# Minibinder mutations against a PSP1 C-terminal domain-containing protein

The target was a PSP1 C-terminal domain-containing protein from unclassified Spartobacteria.

Target sequence: MGLEHTGVLDAFAYDSRRDLLVLAMYETRPWGKEDQQILQLQEKLNAYASFILDGEMAESFPQYAGKTVEIQLRTRHLPDPLALGLLQQAREQFALQQIQLETIQIDPAEEVLPDATGSCGCGGNTCC

Starting binder: QPSRARRRLFSDYSYYRFRLRRGGVDIDIEIYIPTEVAASEGYGEYLYYFYRFIRWLFRRALQ

Predicted structure:
């Protein structure tokens, strides 16, 4: 698990309510501390795209053929500007292939309590 | 899983299924985690990250 293992899919889920496949990758390290980190991110994003587009997903999971796919970078720390730039470029390229890319910060300390707030931090007209 | 030895993104996995069937709601979440990932992270860290993922999936599905 993690960006250090670029040839491994960290998690794959199907959500029947939204009819959506979610491919997750994890990063627990702080951003900008290790030179290879950005290359690992790029390589793992490319590996996930190949899994989706080059037939491995359809071979391994024919029951999910044609489903909408979302790639998630699940990160402990906020990405730095370099990683954000790469993620934005990847998001634009994946959108051309009907693949969604989302970045989700995971908080290890308070995930049980913050859920109970009942309000969303979304931009003024919708909840998250 | 020798058929995928040269391309090793996904070959052996642990499978988890979480289903809620209540009052006209039918949410079925199926999760596949490579066996190597499940084994390599240590038990507590594995449970933490996948608990967060499962919970996120259910929260989005219940909206």
């Amino acid at each position: 698990m993690g960006l250090e293992h670029t040839g491994v899919l960290d998690a794959f889920a199907y959500d029947s309510r939204r009819d959506l496949l979610v491919l997750a990758m994890y990063e627990t390290r702080p951003w900008g501390k290790e030179d290879q980190q950005i290359l690992q991110l790029q390589e793992k994003l490319n590996a996930y795209a190949s899994f989706i587009l080059d037939g491995e997903m359809a071979e391994s999971f024919p029951q999910y053929a044609g489903k909408t796919v979302e790639i998630q970078l699940r990160t402990r720390h906020l990405p730095d500007p370099l990683a954000l730039g790469l993620l934005q470029q990847a998001r634009e390229q994946f959108a051309l292939q009907q693949i969604q890319l989302e970045t989700i910060q995971i908080d290890p300390a308070e995930e049980v309590l913050p859920d109970a707030t009942g309000s969303c931090g979304c931009g003024g007209n919708t909840c998250c | 899983q020798p058929s995928r030895a040269r391309r090793r993104l996904f070959s052996d996995y642990s499978y988890y299924r979480f289903r809620l069937r209540r009052g006209g709601v039918d949410i079925d979440i199926e999760i596949y985690i490579p066996t190597e990932v499940a084994a390599s992270e240590g038990y507590g860290e594995y449970l933490y990250y996948f608990y967060r993922f499962i919970r996120w999936l259910f929260r989005r599905a219940l909206q």

Nothing was measured in the lab: structures were predicted, and each effect was judged by the model's score for the interface.

## Tyr32Glu + Val37Ala + Phe53Tyr

Binder Tyr32 lay against target Phe12, Phe61 and Tyr64, Val37 touched target Met1, and Phe53 covered target Ala11, Ala13, Val22, Ala24 and Arg74. The variant was inferior by the score and could not be placed reliably. Adding polar groups to two largely nonpolar patches may have been the cost.

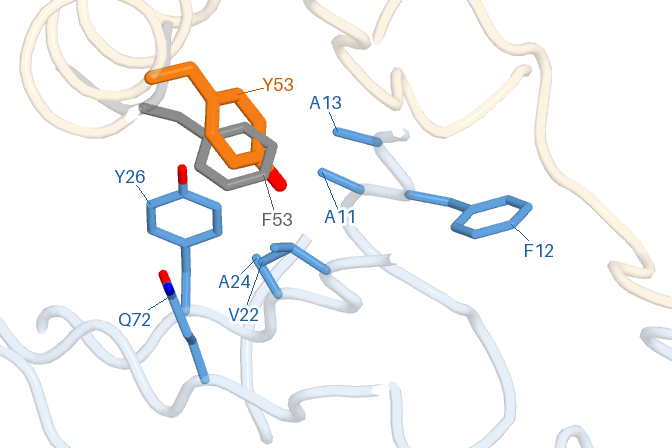
Phe53Tyr overlaid on the earlier pose near target Ala11, Ala13 and Val22, with the old side chain gray, the new orange and target residues blue. Throughout, dashed lines are the polar contacts of just the one model drawn; a bond that most other predictions lack is treated as absent in the text.

## Ile29Val + Glu36Ile + Arg55Trp

All three binder residues only grazed the target: Ile29 at Tyr14 and Asp15, Glu36 at Val8, and Arg55 at Glu111. The mutations were predicted to diminish binding. No dependable pose emerged, and such light contacts did not explain the loss.

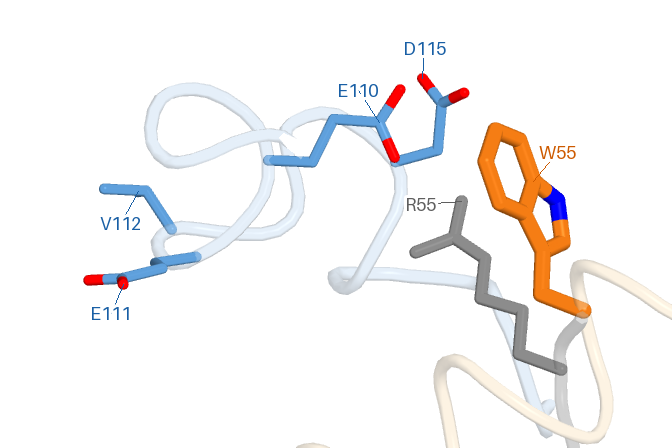
Arg55Trp beside target Glu110, Glu111, Val112 and Asp115.

## Arg8Thr

Arg8, in the binder's first helix, brushed target Gly7. With threonine the modelled interface improved, and this variant became the working design. Thr8 hydrogen-bonded to target Glu56, and binder Tyr13 settled against target Phe12, although binder Leu9 lost contacts. A short polar side chain probably fitted better here.

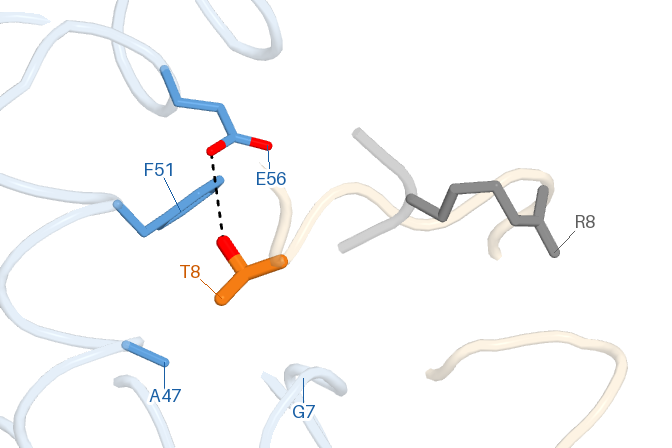
Arg8Thr near target Gly7 and Glu56, with the old binder overlaid on the new pose.

## Phe10Asp

Phe10, in a binder loop, rested on target Val8. Aspartate was predicted to diminish binding. The binder's placement became uncertain, perhaps because a carboxylate suited this nonpolar contact poorly.

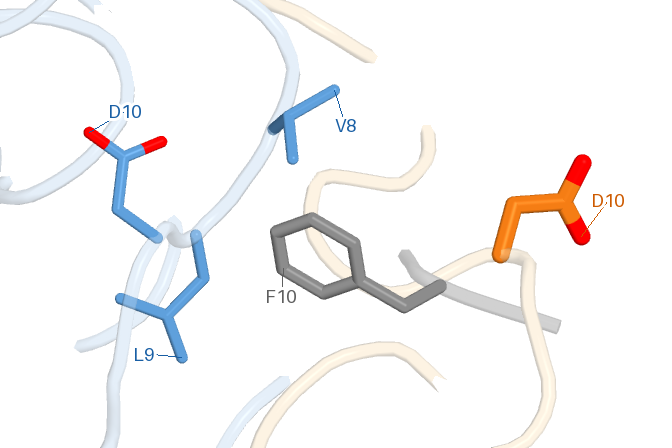
Phe10Asp beside target Val8, Leu9 and Asp10.

## Asp28Thr + Ile33Met + Arg52Glu

In the binder's second strand, Asp28 paired through its backbone with target Ser16, and Ile33 skimmed target Ala11. Arg52, in the second helix, touched target Ile106, bonded to the Asp107 backbone and formed a salt bridge with Glu110. The variant was superior by the score and was carried forward.

In a shifted pose, binder Thr28 kept the backbone pairing, Met33 packed against target Ala11, and Glu52 formed a salt bridge with target Arg74. The new charge pair or the closer packing may have helped, but neither was tested alone.

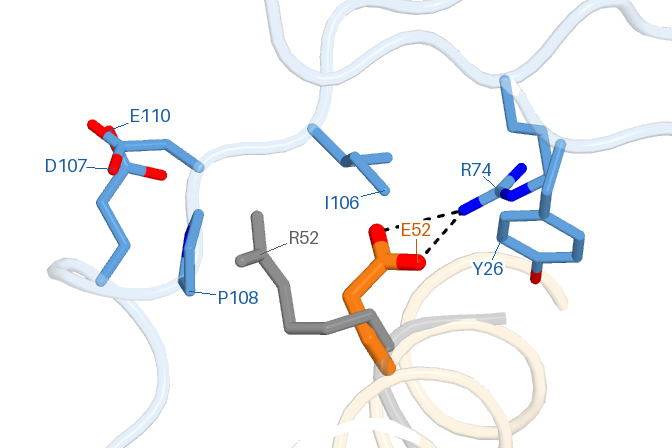
Arg52Glu among target Arg74, Ile106, Asp107 and Glu110.

## Tyr51Glu + Leu57Phe + Ala61Phe

Along the binder's second helix, Tyr51 had no lasting target partner, Leu57 sat on target Val22, and the Ala61 backbone bonded to target Arg17. The modelled interface deteriorated sharply, leaving no trustworthy pose. Two added rings may have crowded the end of the helix against the target.

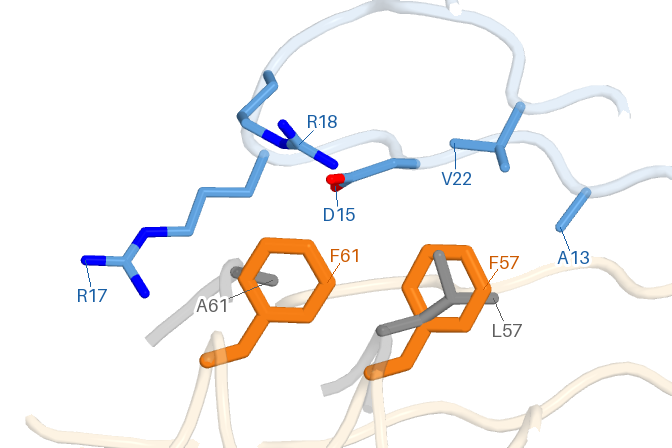
Ala61Phe and Leu57Phe near target Ala13, Arg17, Arg18 and Val22.

## Ser3Asn + Tyr32Phe + Arg60Leu

Binder Ser3 touched target Glu56, and Tyr32 hydrogen-bonded to target Tyr64 within the aromatic patch. Binder Arg60 lay against target Arg18 and paired with Glu70. By the score, this variant was far inferior. Its pose was unresolved, but losing the tyrosine hydroxyl or the arginine's salt bridge could have contributed.

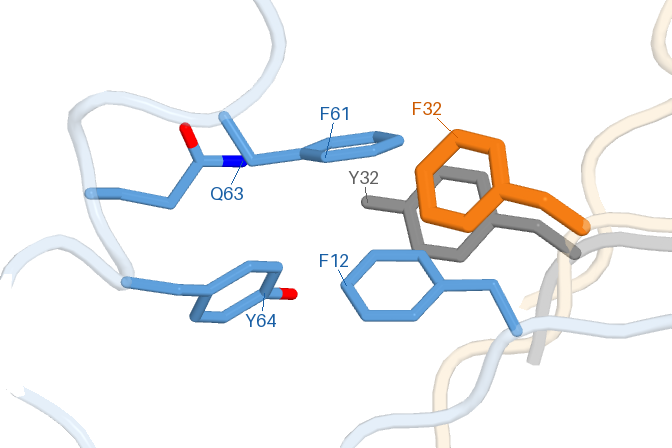
Tyr32Phe among target Phe12, Phe61 and Tyr64.

## Ile27Ser + Trp56Thr + Gln63Tyr

Binder Ile27 and the backbone of binder Gln63 both met target Arg17, while Trp56 spanned target Gln72, Arg74 and Ile104. Together the mutations were predicted to diminish binding greatly. The model found no convincing placement, possibly because serine and threonine gave up packing without supplying anything in return.

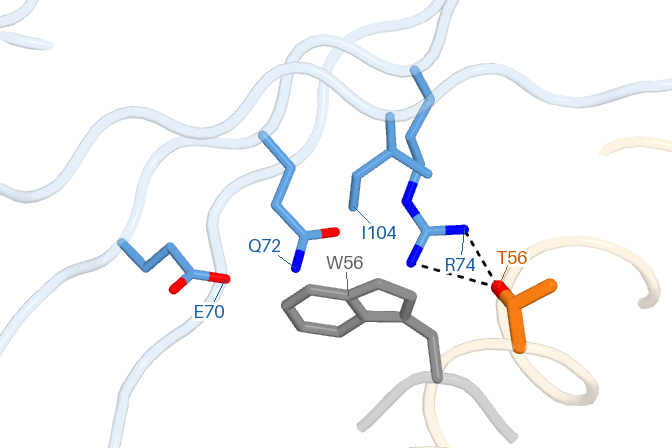
Trp56Thr facing target Glu70, Gln72, Arg74 and Ile104.

## Arg6Leu + Ile29Val + Tyr51Asn

Binder Arg6 formed a salt bridge with target Glu56, Ile29 leaned on target Asp15, and Tyr51 made no consistent contact. The result was far inferior by the score, with no reliable pose. Lost charge pairing or packing may have mattered, as may a role for Tyr51 in the binder's own fold.

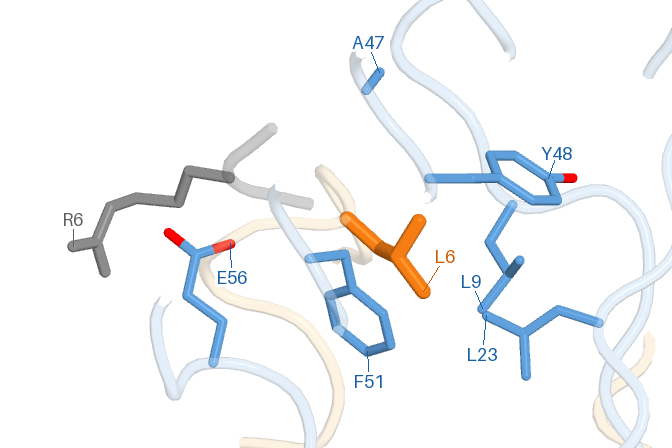
Arg6Leu overlaid on the earlier pose near target Phe51 and Glu56.

## Pro34Asn

Pro34, in the binder's second strand, touched target Asp10. Asparagine was predicted to boost binding and joined the working design. Asn34 paired backbone to backbone with target Asp10, bonded to the backbone of target Leu9 and touched Val8. Proline lacks a backbone NH, so replacing it probably let the strand pairing extend.

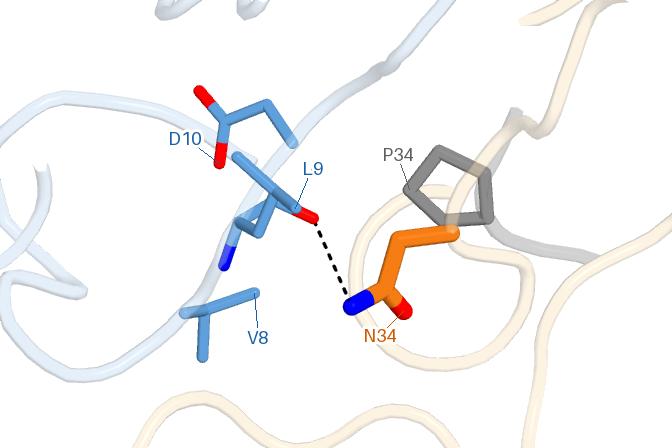
Pro34Asn alongside target Val8, Leu9 and Asp10.

## Ile29Val

Binder Ile29, still against target Asp15, was now shortened on its own. The modelled interface deteriorated. Val29 only brushed target Tyr14, suggesting that isoleucine's extra carbon provided useful reach. This mutation may also have hurt the two earlier variants that carried it.

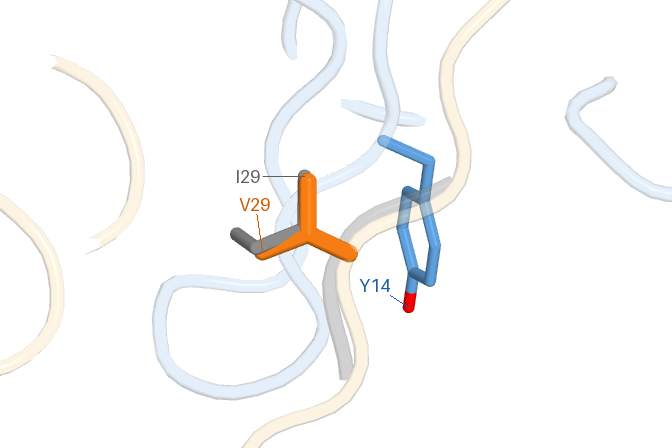
Ile29Val near target Tyr14, with the old binder overlaid on the new pose.

## Gln1Phe + Arg6Ala + Val37Pro

Binder Gln1 and Arg6 had no stable target contacts at this stage, while loop residue Val37 touched target Met1 and His5. The combination was inferior by the score. Phe1 found no partner, Ala6 met target Ser60, and Pro37 kept Met1 but lost His5. Proline may have constrained the loop, though its effect was not isolated.

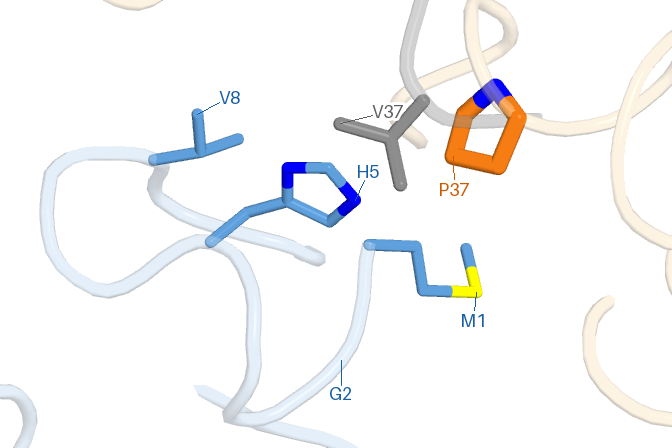
Val37Pro near target Met1, Gly2, His5 and Val8.

## Arg22Leu

Arg22, in the binder's first strand, had no persistent contact with the target. Predicted binding was essentially unchanged, and the mutation was not kept. Leucine made no lasting contact either, so the position probably contributed little to the interface.

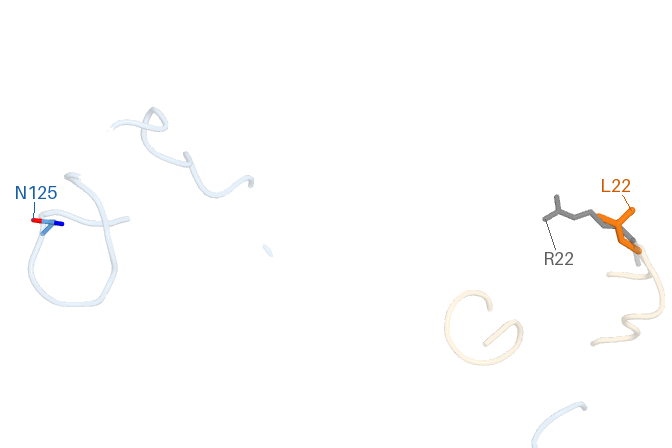
Arg22Leu with target Asn125.

## Ile27Val + Phe50His + Trp56Asp

Binder Ile27 touched target Arg17, Phe50 lacked a regular partner, and Trp56 lay on target Gln72 and Ile104. The modelled interface improved, and all three mutations entered the working design.

The pose shifted, with Val27 still on Arg17. His50 touched target Met1 and hydrogen-bonded to Tyr26, while Asp56 took over the salt bridge to target Arg74 from binder Glu52. Unlike the earlier threonine, aspartate offered a charge that may have repaid the lost ring, although the gain could also have come from the accompanying mutations.

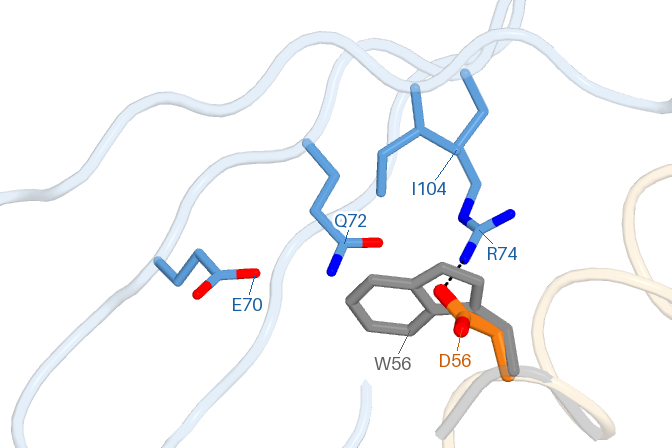
Trp56Asp facing target Glu70, Gln72, Arg74 and Ile104.

## Arg4Ser

Arg4, in the binder's first helix, made only glancing contact with target Glu59. Serine was predicted to diminish binding severely. Ser4 held no contact, the pose moved, and binder Tyr13 lost its packing against target Leu9 and Phe12. Longer-range charge attraction may have mattered, but the local contacts did not explain so large a loss.

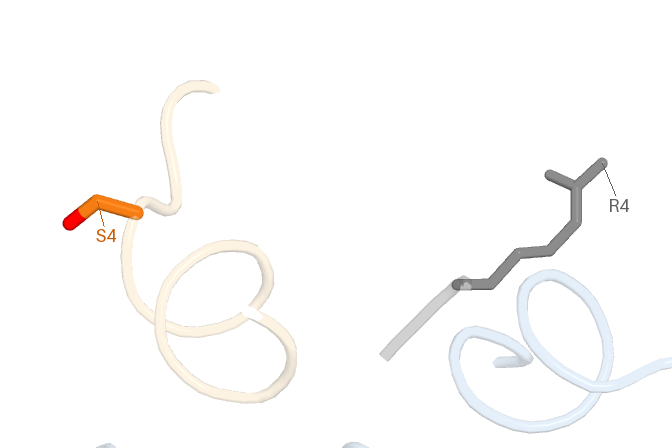
Arg4Ser, with the old binder overlaid on the new pose and no target residue near enough to draw.

## Leu9Met + Glu52Asp + Leu57Ala

Binder Leu9 had no settled contact by now, Glu52 touched target Ile106, and Leu57 covered target Ala13 and Val22. The variant proved inferior by the score.

Met9 nestled among target residues including Val8, Ala47 and Phe51, and Asp52 bonded to target Tyr26 and Arg74. However, Ala57 no longer reached the target, and binder Tyr13 lost its hold. Those losses apparently outweighed the new contacts.

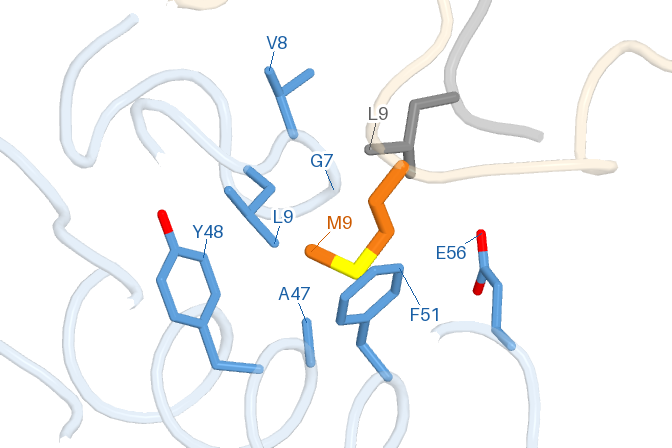
Leu9Met among target Val8, Leu9, Ala47, Tyr48 and Phe51.

## Tyr49Arg

Binder Tyr49 packed against target Tyr26, Glu27, Thr28 and Ile106, and hydrogen-bonded to the backbones of Glu27 and Arg76. With arginine, the modelled interface deteriorated markedly. Only the Tyr26 contact survived at this position, suggesting that a flexible, charged chain could not replace the ring and its hydroxyl.

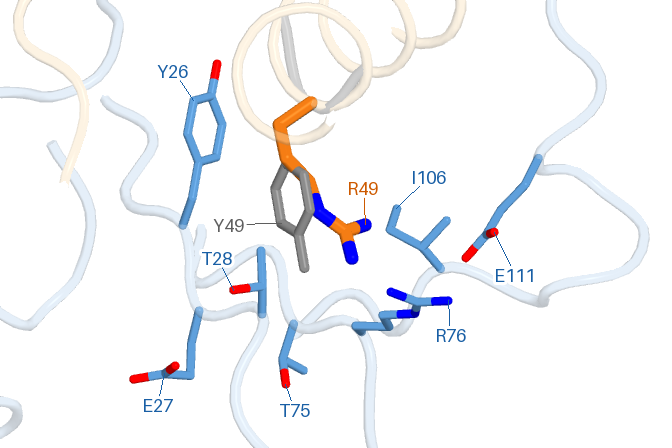
Tyr49Arg among target Tyr26, Glu27, Thr28, Arg76 and Ile106.

## Leu9Ala + Ile31Val + Val37His

Binder Leu9 remained unengaged, Ile31 sat on target Ala13, and Val37 touched target Met1. The variant was about level by the score and was not adopted. Val31 kept Ala13, while Ala9 and His37 had no steady partners. Either these changes were tolerated, or gains such as binder Phe10 meeting target Phe51 offset them.

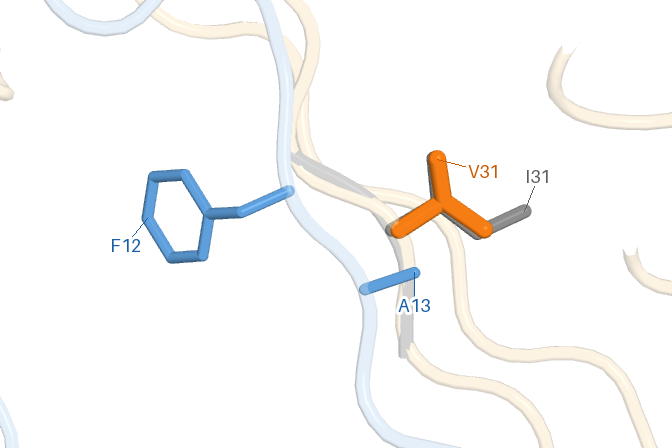
Ile31Val beside target Phe12 and Ala13.

## The final design and what the predictions favored

The best design carried Arg8Thr + Ile27Val + Asp28Thr + Ile33Met + Pro34Asn + Phe50His + Arg52Glu + Trp56Asp. It was far superior to the start by the score, and its interface was predicted with confidence.

Final binder: QPSRARRTLFSDYSYYRFRLRRGGVDVTIEIYMNTEVAASEGYGEYLYYHYEFIRDLFRRALQ

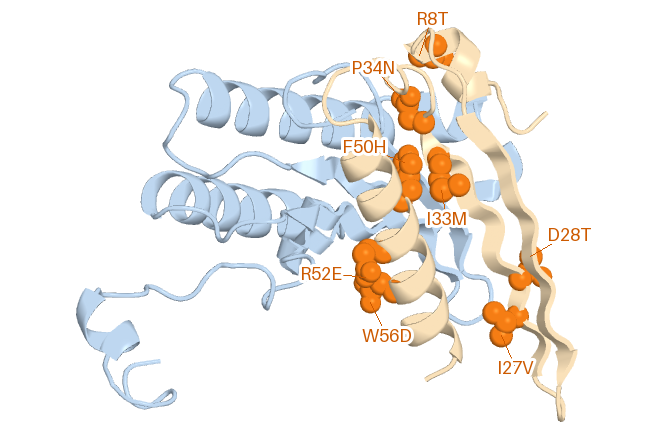
The final complex, with the target pale blue, the binder pale orange and mutated side chains as orange spheres.

The predictions favored a binder strand whose positions 28, 30, 32 and 34 paired with the backbone of target Ser16, Tyr14, Phe12 and Asp10. Along it, asparagine was preferred to proline at 34 and isoleucine to valine at 29, while Tyr32 met the target's aromatic patch.

On the binder's second helix, tyrosine at 49 had the clearest support. Evidence from combined mutations also pointed to nonpolar Phe53 and Leu57 over target Ala13 and Val22, a hydrogen-bonding ring at 50, an acid facing target Arg74, and Arg60 pairing with target Glu70 and Glu102. Near the binder's N-terminus, single mutations supported Arg4, Thr8 and Phe10.

The predictions argued against charged replacements for the rings at binder positions 10 and 49 and, less certainly, against resizing Leu57. They also cautioned against discarding a residue such as Arg4 merely because its contacts looked sparse.